Biochemist: The target is an HPt domain-containing protein from Gammaproteobacteria: MCSSTHWEIRSGWPLIGALGILRPDYSGICPKGGQPAMSEALKDIDPDVQLNLRDLMQDDYRLLVDTFLADAAKRMMQLAQSLDSADWESFRQAAHSFKGSCGNMGAQALQQACSEAESAALSADATAARQAYQDLRRLFLRAEMALTH

The starting design is a 67-residue minibinder: SLEEEYRRLKRESREELRRILEAVQEAQRSGDDPRADELWEEFLEEASATHRRLKDLERRIAEAADA

The predicted pose of the binder on its target:
């Protein structure tokens, strides 16, 4: 059993902050990958959230996805710029806003990586922030693929 | 009835969410980033509020139908 966060997903809303303790399988704080891939595996897009949003928005779901992706691209630019200038408050603000968007769209893995980026900014830890940004880049591409297929 | 209220809320919320979303898209297209940010936050807040209300109605419908 993993200490996975609770997802109150019946209506498609993950709880923001519920994933604040999930760790990558890499070293650092949680070095193992002994976690089952089932309920605690963070999804690129939660299919239950996606289904609920499709049901709610109907023909406008594509507009919603396009809008989210445009916002996400802007947040990624803000994160990159803030990282380059070591502006940790701007980095934190962009990560925080992106986390909220990801949570509402069911982008669980992205949401967790935003939380890690936010934590890195609060610690002014440039190495952790750069790693979190690299993770966000990979995960954003995966979420985009999941949302557009 | 609770089911009627659920369907009405869903329809009305979808109409409101669509209007906000269209405004976000227009602000994004015109490059008005501060306005797009404000409207996008408004969309997320309304969507989140709708989710909570629909979830509450779903629970109450299930409780009323409990055999």

Where do they meet?

Structural biologist: Two binder helices lie against a mostly helical surface. The target offers hydrophobic Leu56, Met57, Leu63, Leu64 and Phe68, along with polar Thr67, Ser101 and Asn104, charged Asp55, Asp71, Lys74 and Arg75, and a loop carrying Gln58 and Asp60. Every structure and outcome here is computed, not measured. Each mutant is compared with its parent, the best design so far.

Biochemist: Take L21G+K55R. Binder Leu21 rests on target Leu63, Leu64 and Thr67, while binder Lys55 has no lasting contact. Is the pair harmful or helpful?

Structural biologist: Very harmful, the prediction suggests, so the starting design stays. The mutant has no reliable placement, leaving no new contacts to read. Losing a hydrophobic side chain is a plausible cause, but this pair cannot separate the substitutions.

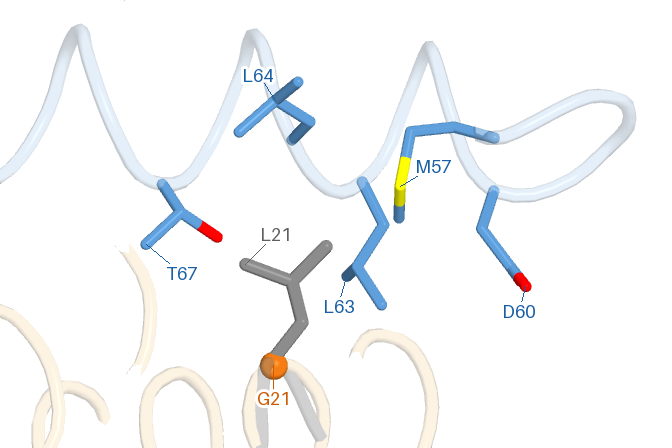
L21G overlaid on the earlier pose near target Leu63, Leu64 and Thr67, with the old side chain gray, the new residue orange and target residues blue. Each close-up shows one of several predicted models, with close polar atoms joined by dashes; the text counts only contacts that most of the models share.

Biochemist: In R14W+Q25I, binder Arg14 starts against target Leu56, Met57 and Gln58, and Gln25 touches target Leu63 and hydrogen-bonds to Thr67. Weaker or stronger?

Structural biologist: Much weaker, as modelled. Trp14 lies on target Met57 and Gln58, hydrogen-bonding to Asp60 and the Met57 backbone. Ile25 keeps target Leu63 but cannot hydrogen-bond to Thr67. Either substitution could be responsible.

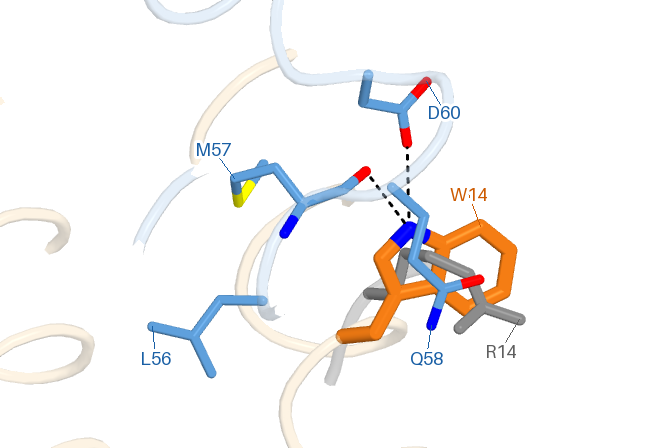
R14W beside target Leu56, Met57, Gln58 and Asp60.

Biochemist: R14Y replaces that same arginine beside target Leu56, Met57 and Gln58. Does this mutant bind more tightly than the parent?

Structural biologist: Yes, it is predicted to, and it becomes the parent. The pose shifts, and Tyr14 sits against target Met57, Gln58 and Asp60, with a hydrogen bond to Asp60. A flat ring with a polar tip probably suits this junction of hydrophobic surface and acidic loop.

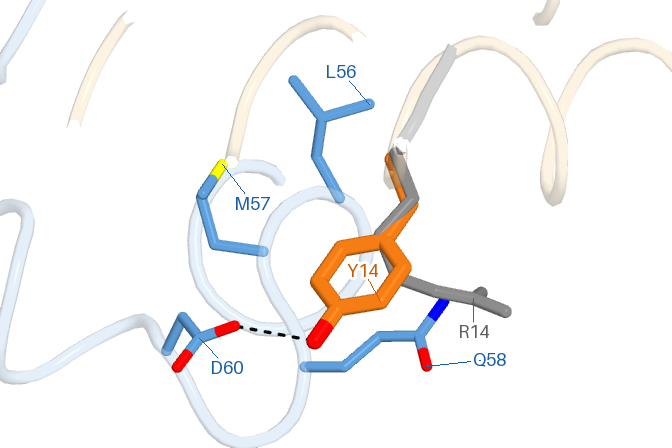
R14Y near target Met57, Gln58 and Asp60, with the old binder overlaid on the new pose.

Biochemist: What about Q28P+D37E? Binder Gln28 hydrogen-bonds to the target's Thr67 backbone. Binder Asp37 forms salt bridges with target Lys74 and Arg75, close to the like-charged Asp71. Harmful or helpful?

Structural biologist: Severely harmful, by the prediction. Glu37 keeps the salt bridges, but Pro28 has no stable contact, and binder Val24 leaves target Thr67 as the pose moves. Proline may distort the first helix, though its effect is not isolated.

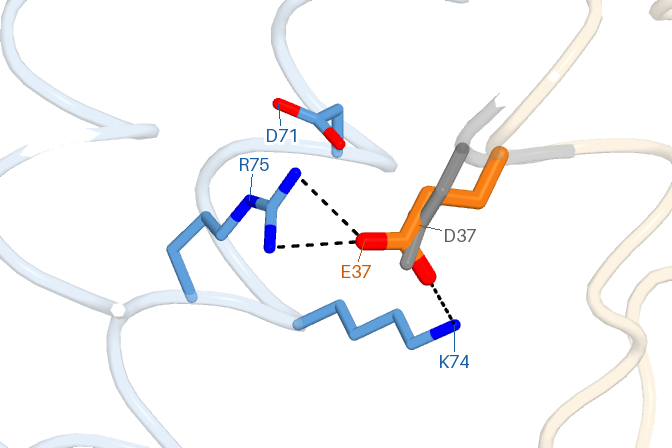
D37E with target Asp71, Lys74 and Arg75.

Biochemist: In D33N+F43H, binder Asp33 starts against target Lys74, and Phe43 against target Met57 and Leu64. Is binding weaker or stronger?

Structural biologist: Weaker, in the model. Asn33 only grazes target Lys74, His43 only brushes Leu64, and binder His51 loses its contact with target Asn52 in the shifted pose. Removing a charge near lysine and putting a polar ring on a hydrophobic patch could each cost something.

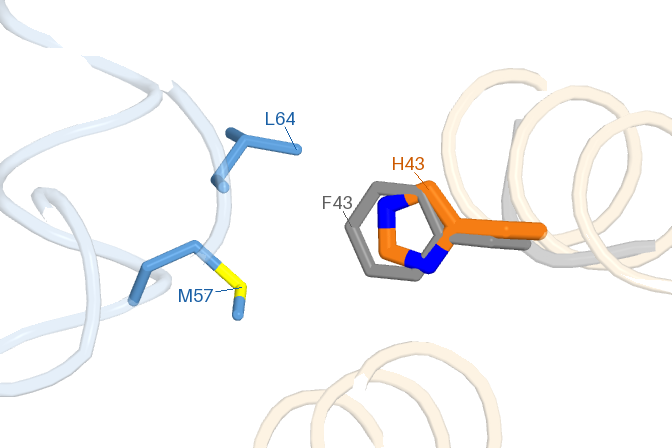
F43H with target Met57 and Leu64.

Biochemist: Y14N+Q28G replaces the tyrosine on target Met57, Gln58 and Asp60, and the glutamine bonded to the target's Thr67 backbone. Does it bind more tightly?

Structural biologist: No, less tightly is the prediction. The binder shifts, with Asn14 hydrogen-bonding to the backbone of target Leu56 and Met57, and Gly28 just skimming target Trp7. Those new bonds apparently cannot offset the combined loss of the ring and the glutamine.

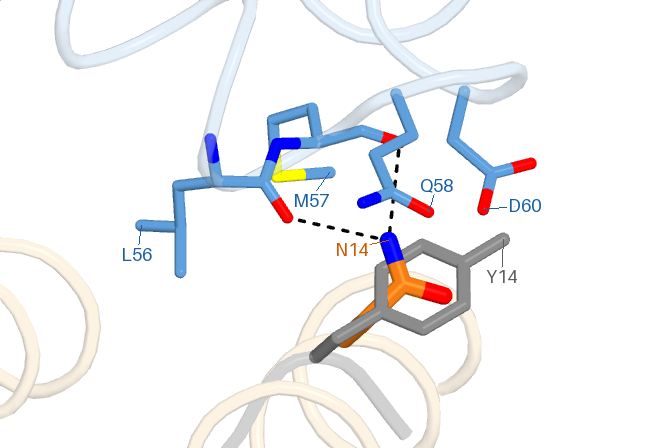
Y14N beside target Leu56, Met57, Gln58 and Asp60.

Biochemist: Consider D37E+L44M. Binder Asp37 pairs with target Lys74 and Arg75, and Leu44 leans on target Asn104. Harmful or helpful?

Structural biologist: The computed effect is very harmful. In a shifted pose, Glu37 pairs only with target Arg75, while binder Asp33 takes up a salt bridge with Lys74. Met44 touches target Asn104 and Met105. These modest rearrangements don't explain so large a drop.

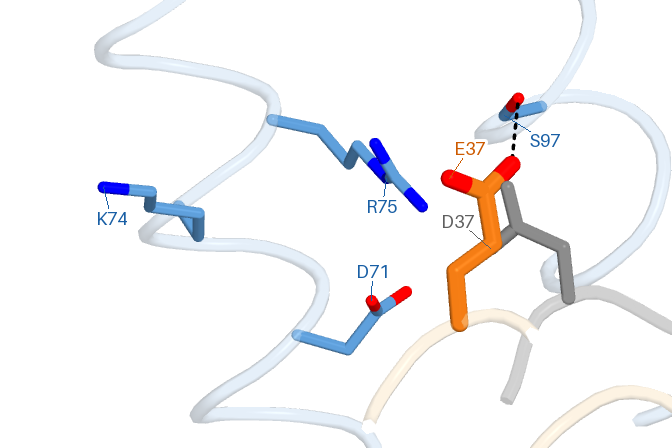
D37E near target Asp71, Lys74, Arg75 and Ser97.

Biochemist: Q28R changes only the glutamine that hydrogen-bonds to the target's Thr67 backbone. Weaker or stronger?

Structural biologist: Predicted to be weaker. The pose shifts, the backbone bond disappears, and Arg28 sits near target Lys74. The lost bond probably matters, and repulsion between the positive charges may add to the cost.

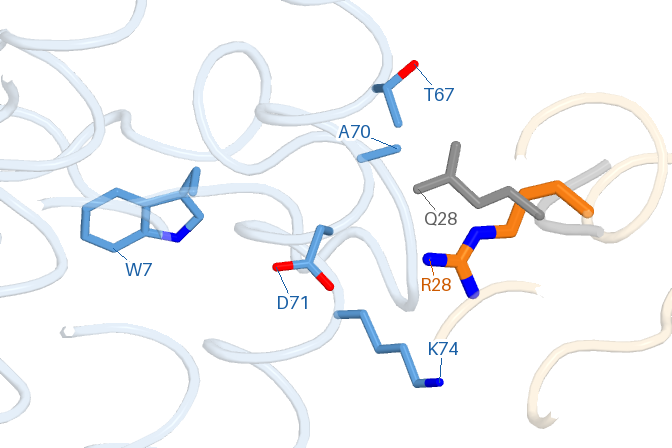
Q28R near target Thr67, Asp71 and Lys74.

Biochemist: L17H replaces a binder leucine lying on target Leu56 and Met57. Does it bind more tightly than the parent?

Structural biologist: No, it is expected to bind less tightly. His17 touches the same residues, and the shift even brings binder Leu21 onto target Met57. The likely problem is chemistry: histidine's polar nitrogens give up water without finding partners on those hydrophobic side chains.

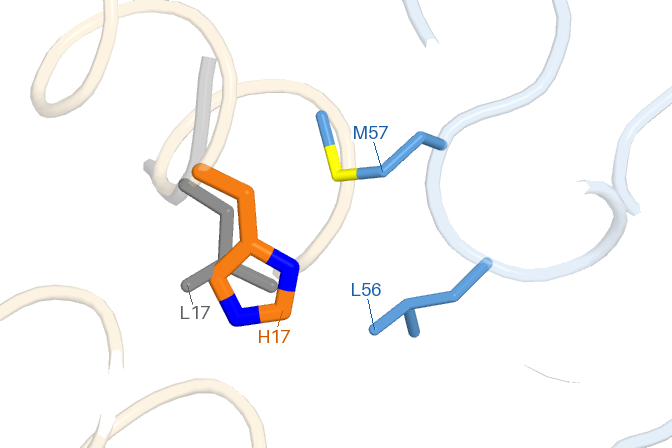
L17H at target Leu56 and Met57, with the old binder overlaid on the new pose.

Biochemist: Q28R+W40F changes the glutamine at the target's Thr67 backbone and binder Trp40, which lies against target Leu64, Thr67, Phe68, Asp71 and Ser101, hydrogen-bonding to the last two. Harmful or helpful?

Structural biologist: Highly harmful, as modelled. Phe40 retains target Leu64, Thr67 and Phe68 but loses Asp71 and Ser101. Arg28, still near target Lys74, gains a salt bridge with Asp71, and the shifted binder's His51 hydrogen-bonds to target Asn52. Since Q28R alone costs less, the further drop probably reflects losing tryptophan's larger ring and its hydrogen-bonding NH.

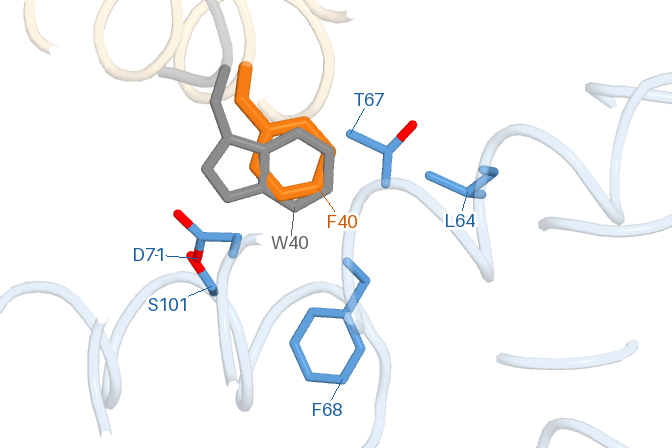
W40F among target Leu64, Thr67, Phe68, Asp71 and Ser101.

Biochemist: In R29K+F43Y, binder Arg29 has no persistent contact to begin with, and Phe43 covers target Met57 and Leu64. Weaker or stronger?

Structural biologist: Far weaker, according to the prediction. The binder adopts a different pose, with Tyr43 on target Ala73 and Phe140 and Lys29 still unengaged. The substitution within the interface is the likelier cause.

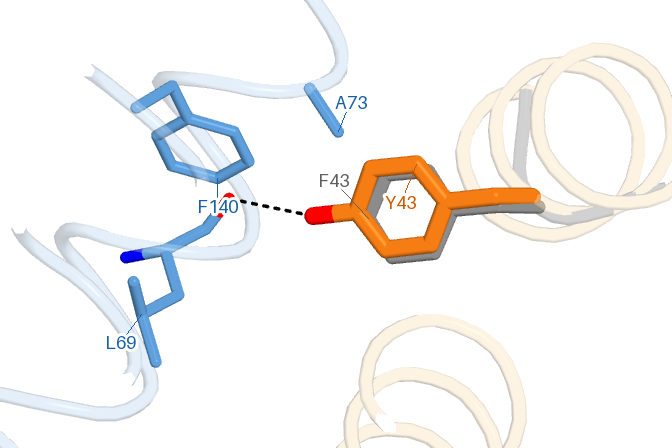
F43Y near target Leu69, Ala73 and Phe140, with the old binder overlaid on the new pose.

Biochemist: And L21G by itself, replacing the leucine on target Leu63, Leu64 and Thr67? Does that bind more tightly?

Structural biologist: No, the predicted binding is far looser. The pose shifts, and Gly21 scarcely reaches target Leu63 and Thr67. Glycine presumably leaves a gap over this hydrophobic patch and may loosen the helix. This substitution could account for the earlier L21G+K55R result without any help from K55R.

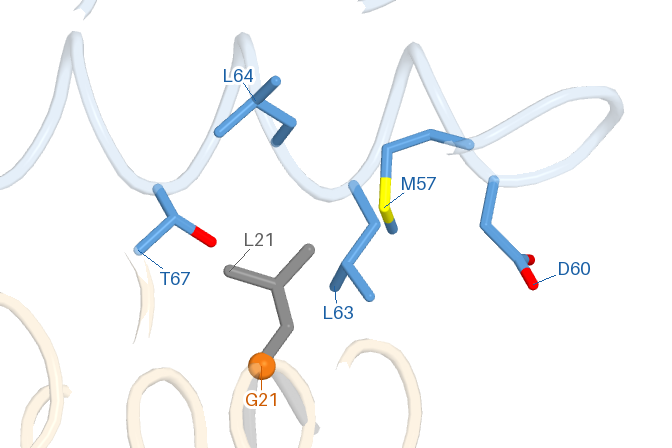
L21G with target Leu63, Leu64 and Thr67.

Biochemist: F43Y alone adds a hydroxyl to the ring on target Met57 and Leu64. Is it harmful or helpful?

Structural biologist: Very harmful in the model, even without R29K. The pose changes again, putting Tyr43 on target Ala73 and Phe140. The original spot probably has neither room nor a partner for a hydroxyl. A preference for a nonpolar ring would also fit the His43 mutant.

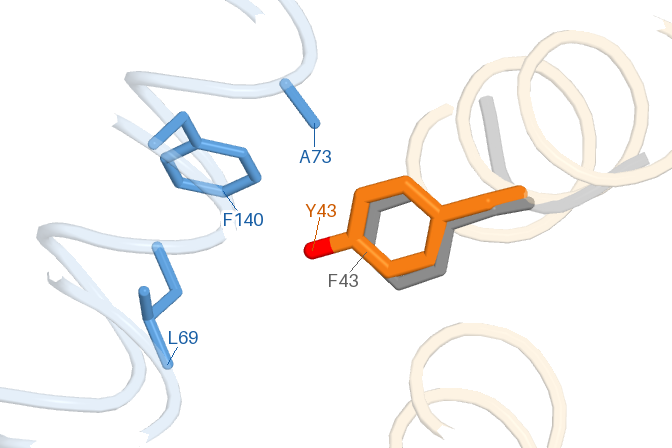
F43Y alone beside target Leu69, Ala73 and Phe140, with the old binder overlaid on the new pose.

Biochemist: H51D replaces the binder histidine resting on target Asn52. Weaker or stronger?

Structural biologist: Neither: predicted binding is about the same, and the parent stays. The pose shifts and Asp51 makes only glancing contact with target Asn52, suggesting that the histidine contributes little there.

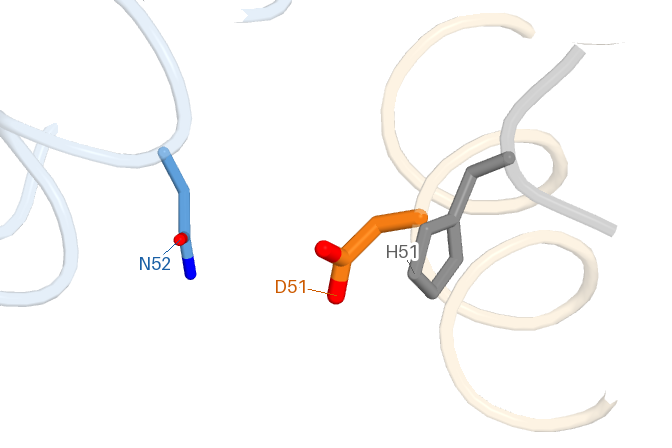
H51D beside target Asn52.

Biochemist: Q25L changes binder Gln25, which in this parent simply lies against target Leu63. Does the mutant bind more tightly?

Structural biologist: No, much less tightly, by the prediction. Leu25 touches both target Leu63 and Thr67, but the pose shifts and binder Thr50 leaves target Leu56. The local contacts don't explain the size of the loss. Still, the Ile25 mutant also fares badly, so this position may prefer a polar side chain.

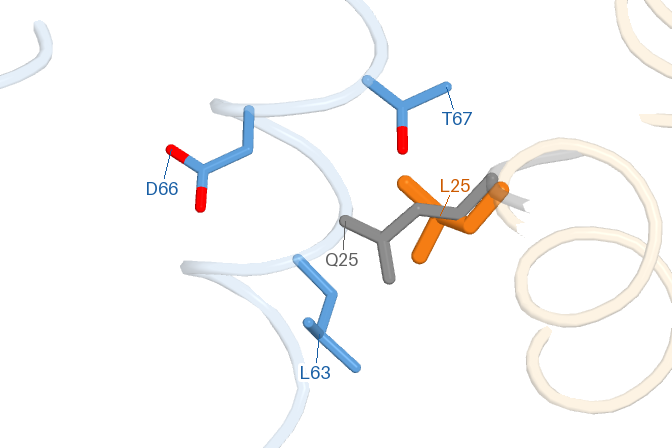
Q25L near target Leu63, Asp66 and Thr67.

Biochemist: Q28H puts a ring in place of the glutamine bonded to the target's Thr67 backbone. Harmful or helpful?

Structural biologist: Strongly harmful, the model indicates. His28 finds no lasting partner, and the shifted binder loses Val24's contact with target Thr67, as in the proline mutant. Glutamine's flexible reach to that backbone may help seat this end of the helix, since no replacement keeps the bond.

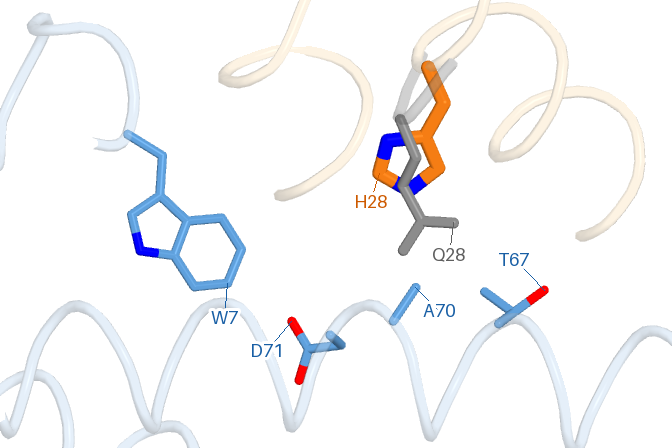
Q28H near target Trp7, Thr67, Ala70 and Asp71.

Biochemist: In S13G+A47Q, binder Ser13 has no regular contact, and Ala47 only grazes target Leu56. Weaker or stronger?

Structural biologist: Stronger, as predicted, so both substitutions are kept. Gly13 stays unengaged, while Gln47 lies against target Leu53 and hydrogen-bonds to Asn104. With the pose shifted, binder Leu44's backbone also bonds to target Asn104, though His51 leaves Asn52. Glutamine's length and amide tip seem to suit this mixed surface, but neither substitution is tested alone.

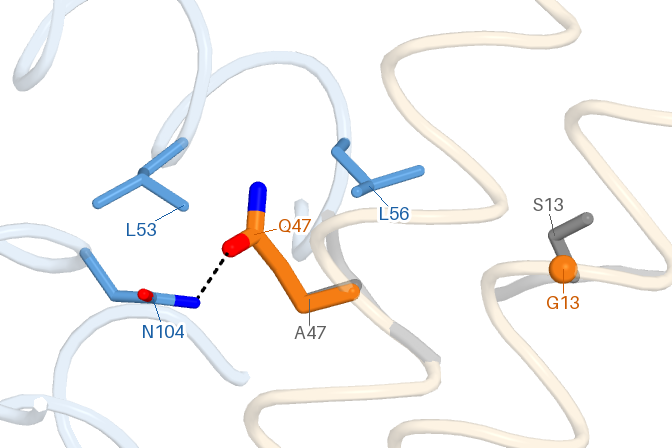
A47Q and S13G, with target Leu53, Leu56 and Asn104.

Biochemist: Which design comes out best overall?

Structural biologist: The one carrying S13G+R14Y+A47Q, which is predicted to bind far better than the start, with a confidently modelled interface: SLEEEYRRLKREGYEELRRILEAVQEAQRSGDDPRADELWEEFLEEQSATHRRLKDLERRIAEAADA

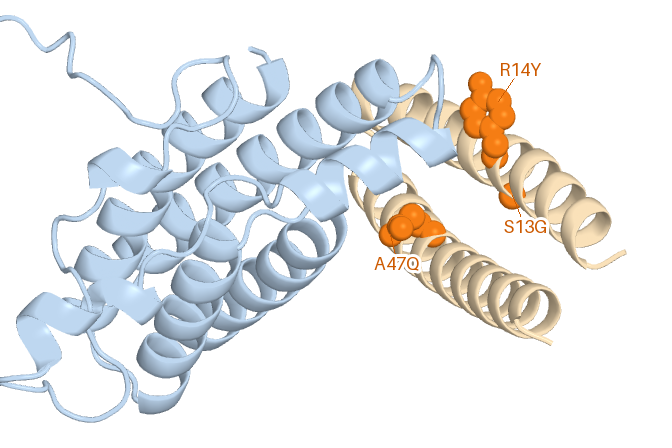
The final complex, with the target pale blue, the binder pale orange and side chains that differ from the start as orange spheres.

Biochemist: So what does this target want from a binder?

Structural biologist: The predictions favor a hydrophobic center: binder Leu17 on target Leu56 and Met57, Leu21 on target Leu63, Leu64 and Thr67, and Phe43 on target Met57 and Leu64. Beside them, binder Trp40 combines broad packing with hydrogen bonds to target Asp71 and Ser101.

Around that center, they favor side chains with well-placed polar tips: binder Tyr14 at target Asp60, Gln25 and Gln28 at target Thr67, and probably Gln47 at target Asn104, which binder Leu44 and Ser48 also engage. Salt bridges join binder Lys10 to target Asp55, Arg18 to target Asp60, and Asp37 to target Lys74 and Arg75, although no mutant isolates their value. Binder position 51 tolerates aspartate.

On the binder, the predictions argue against glycine at 21, polar rings at 17 or 43, hydrophobic replacements at 25, arginine or histidine at 28, and probably a smaller ring at 40. Even adding a hydroxyl, in the wrong place, can change the whole modelled pose.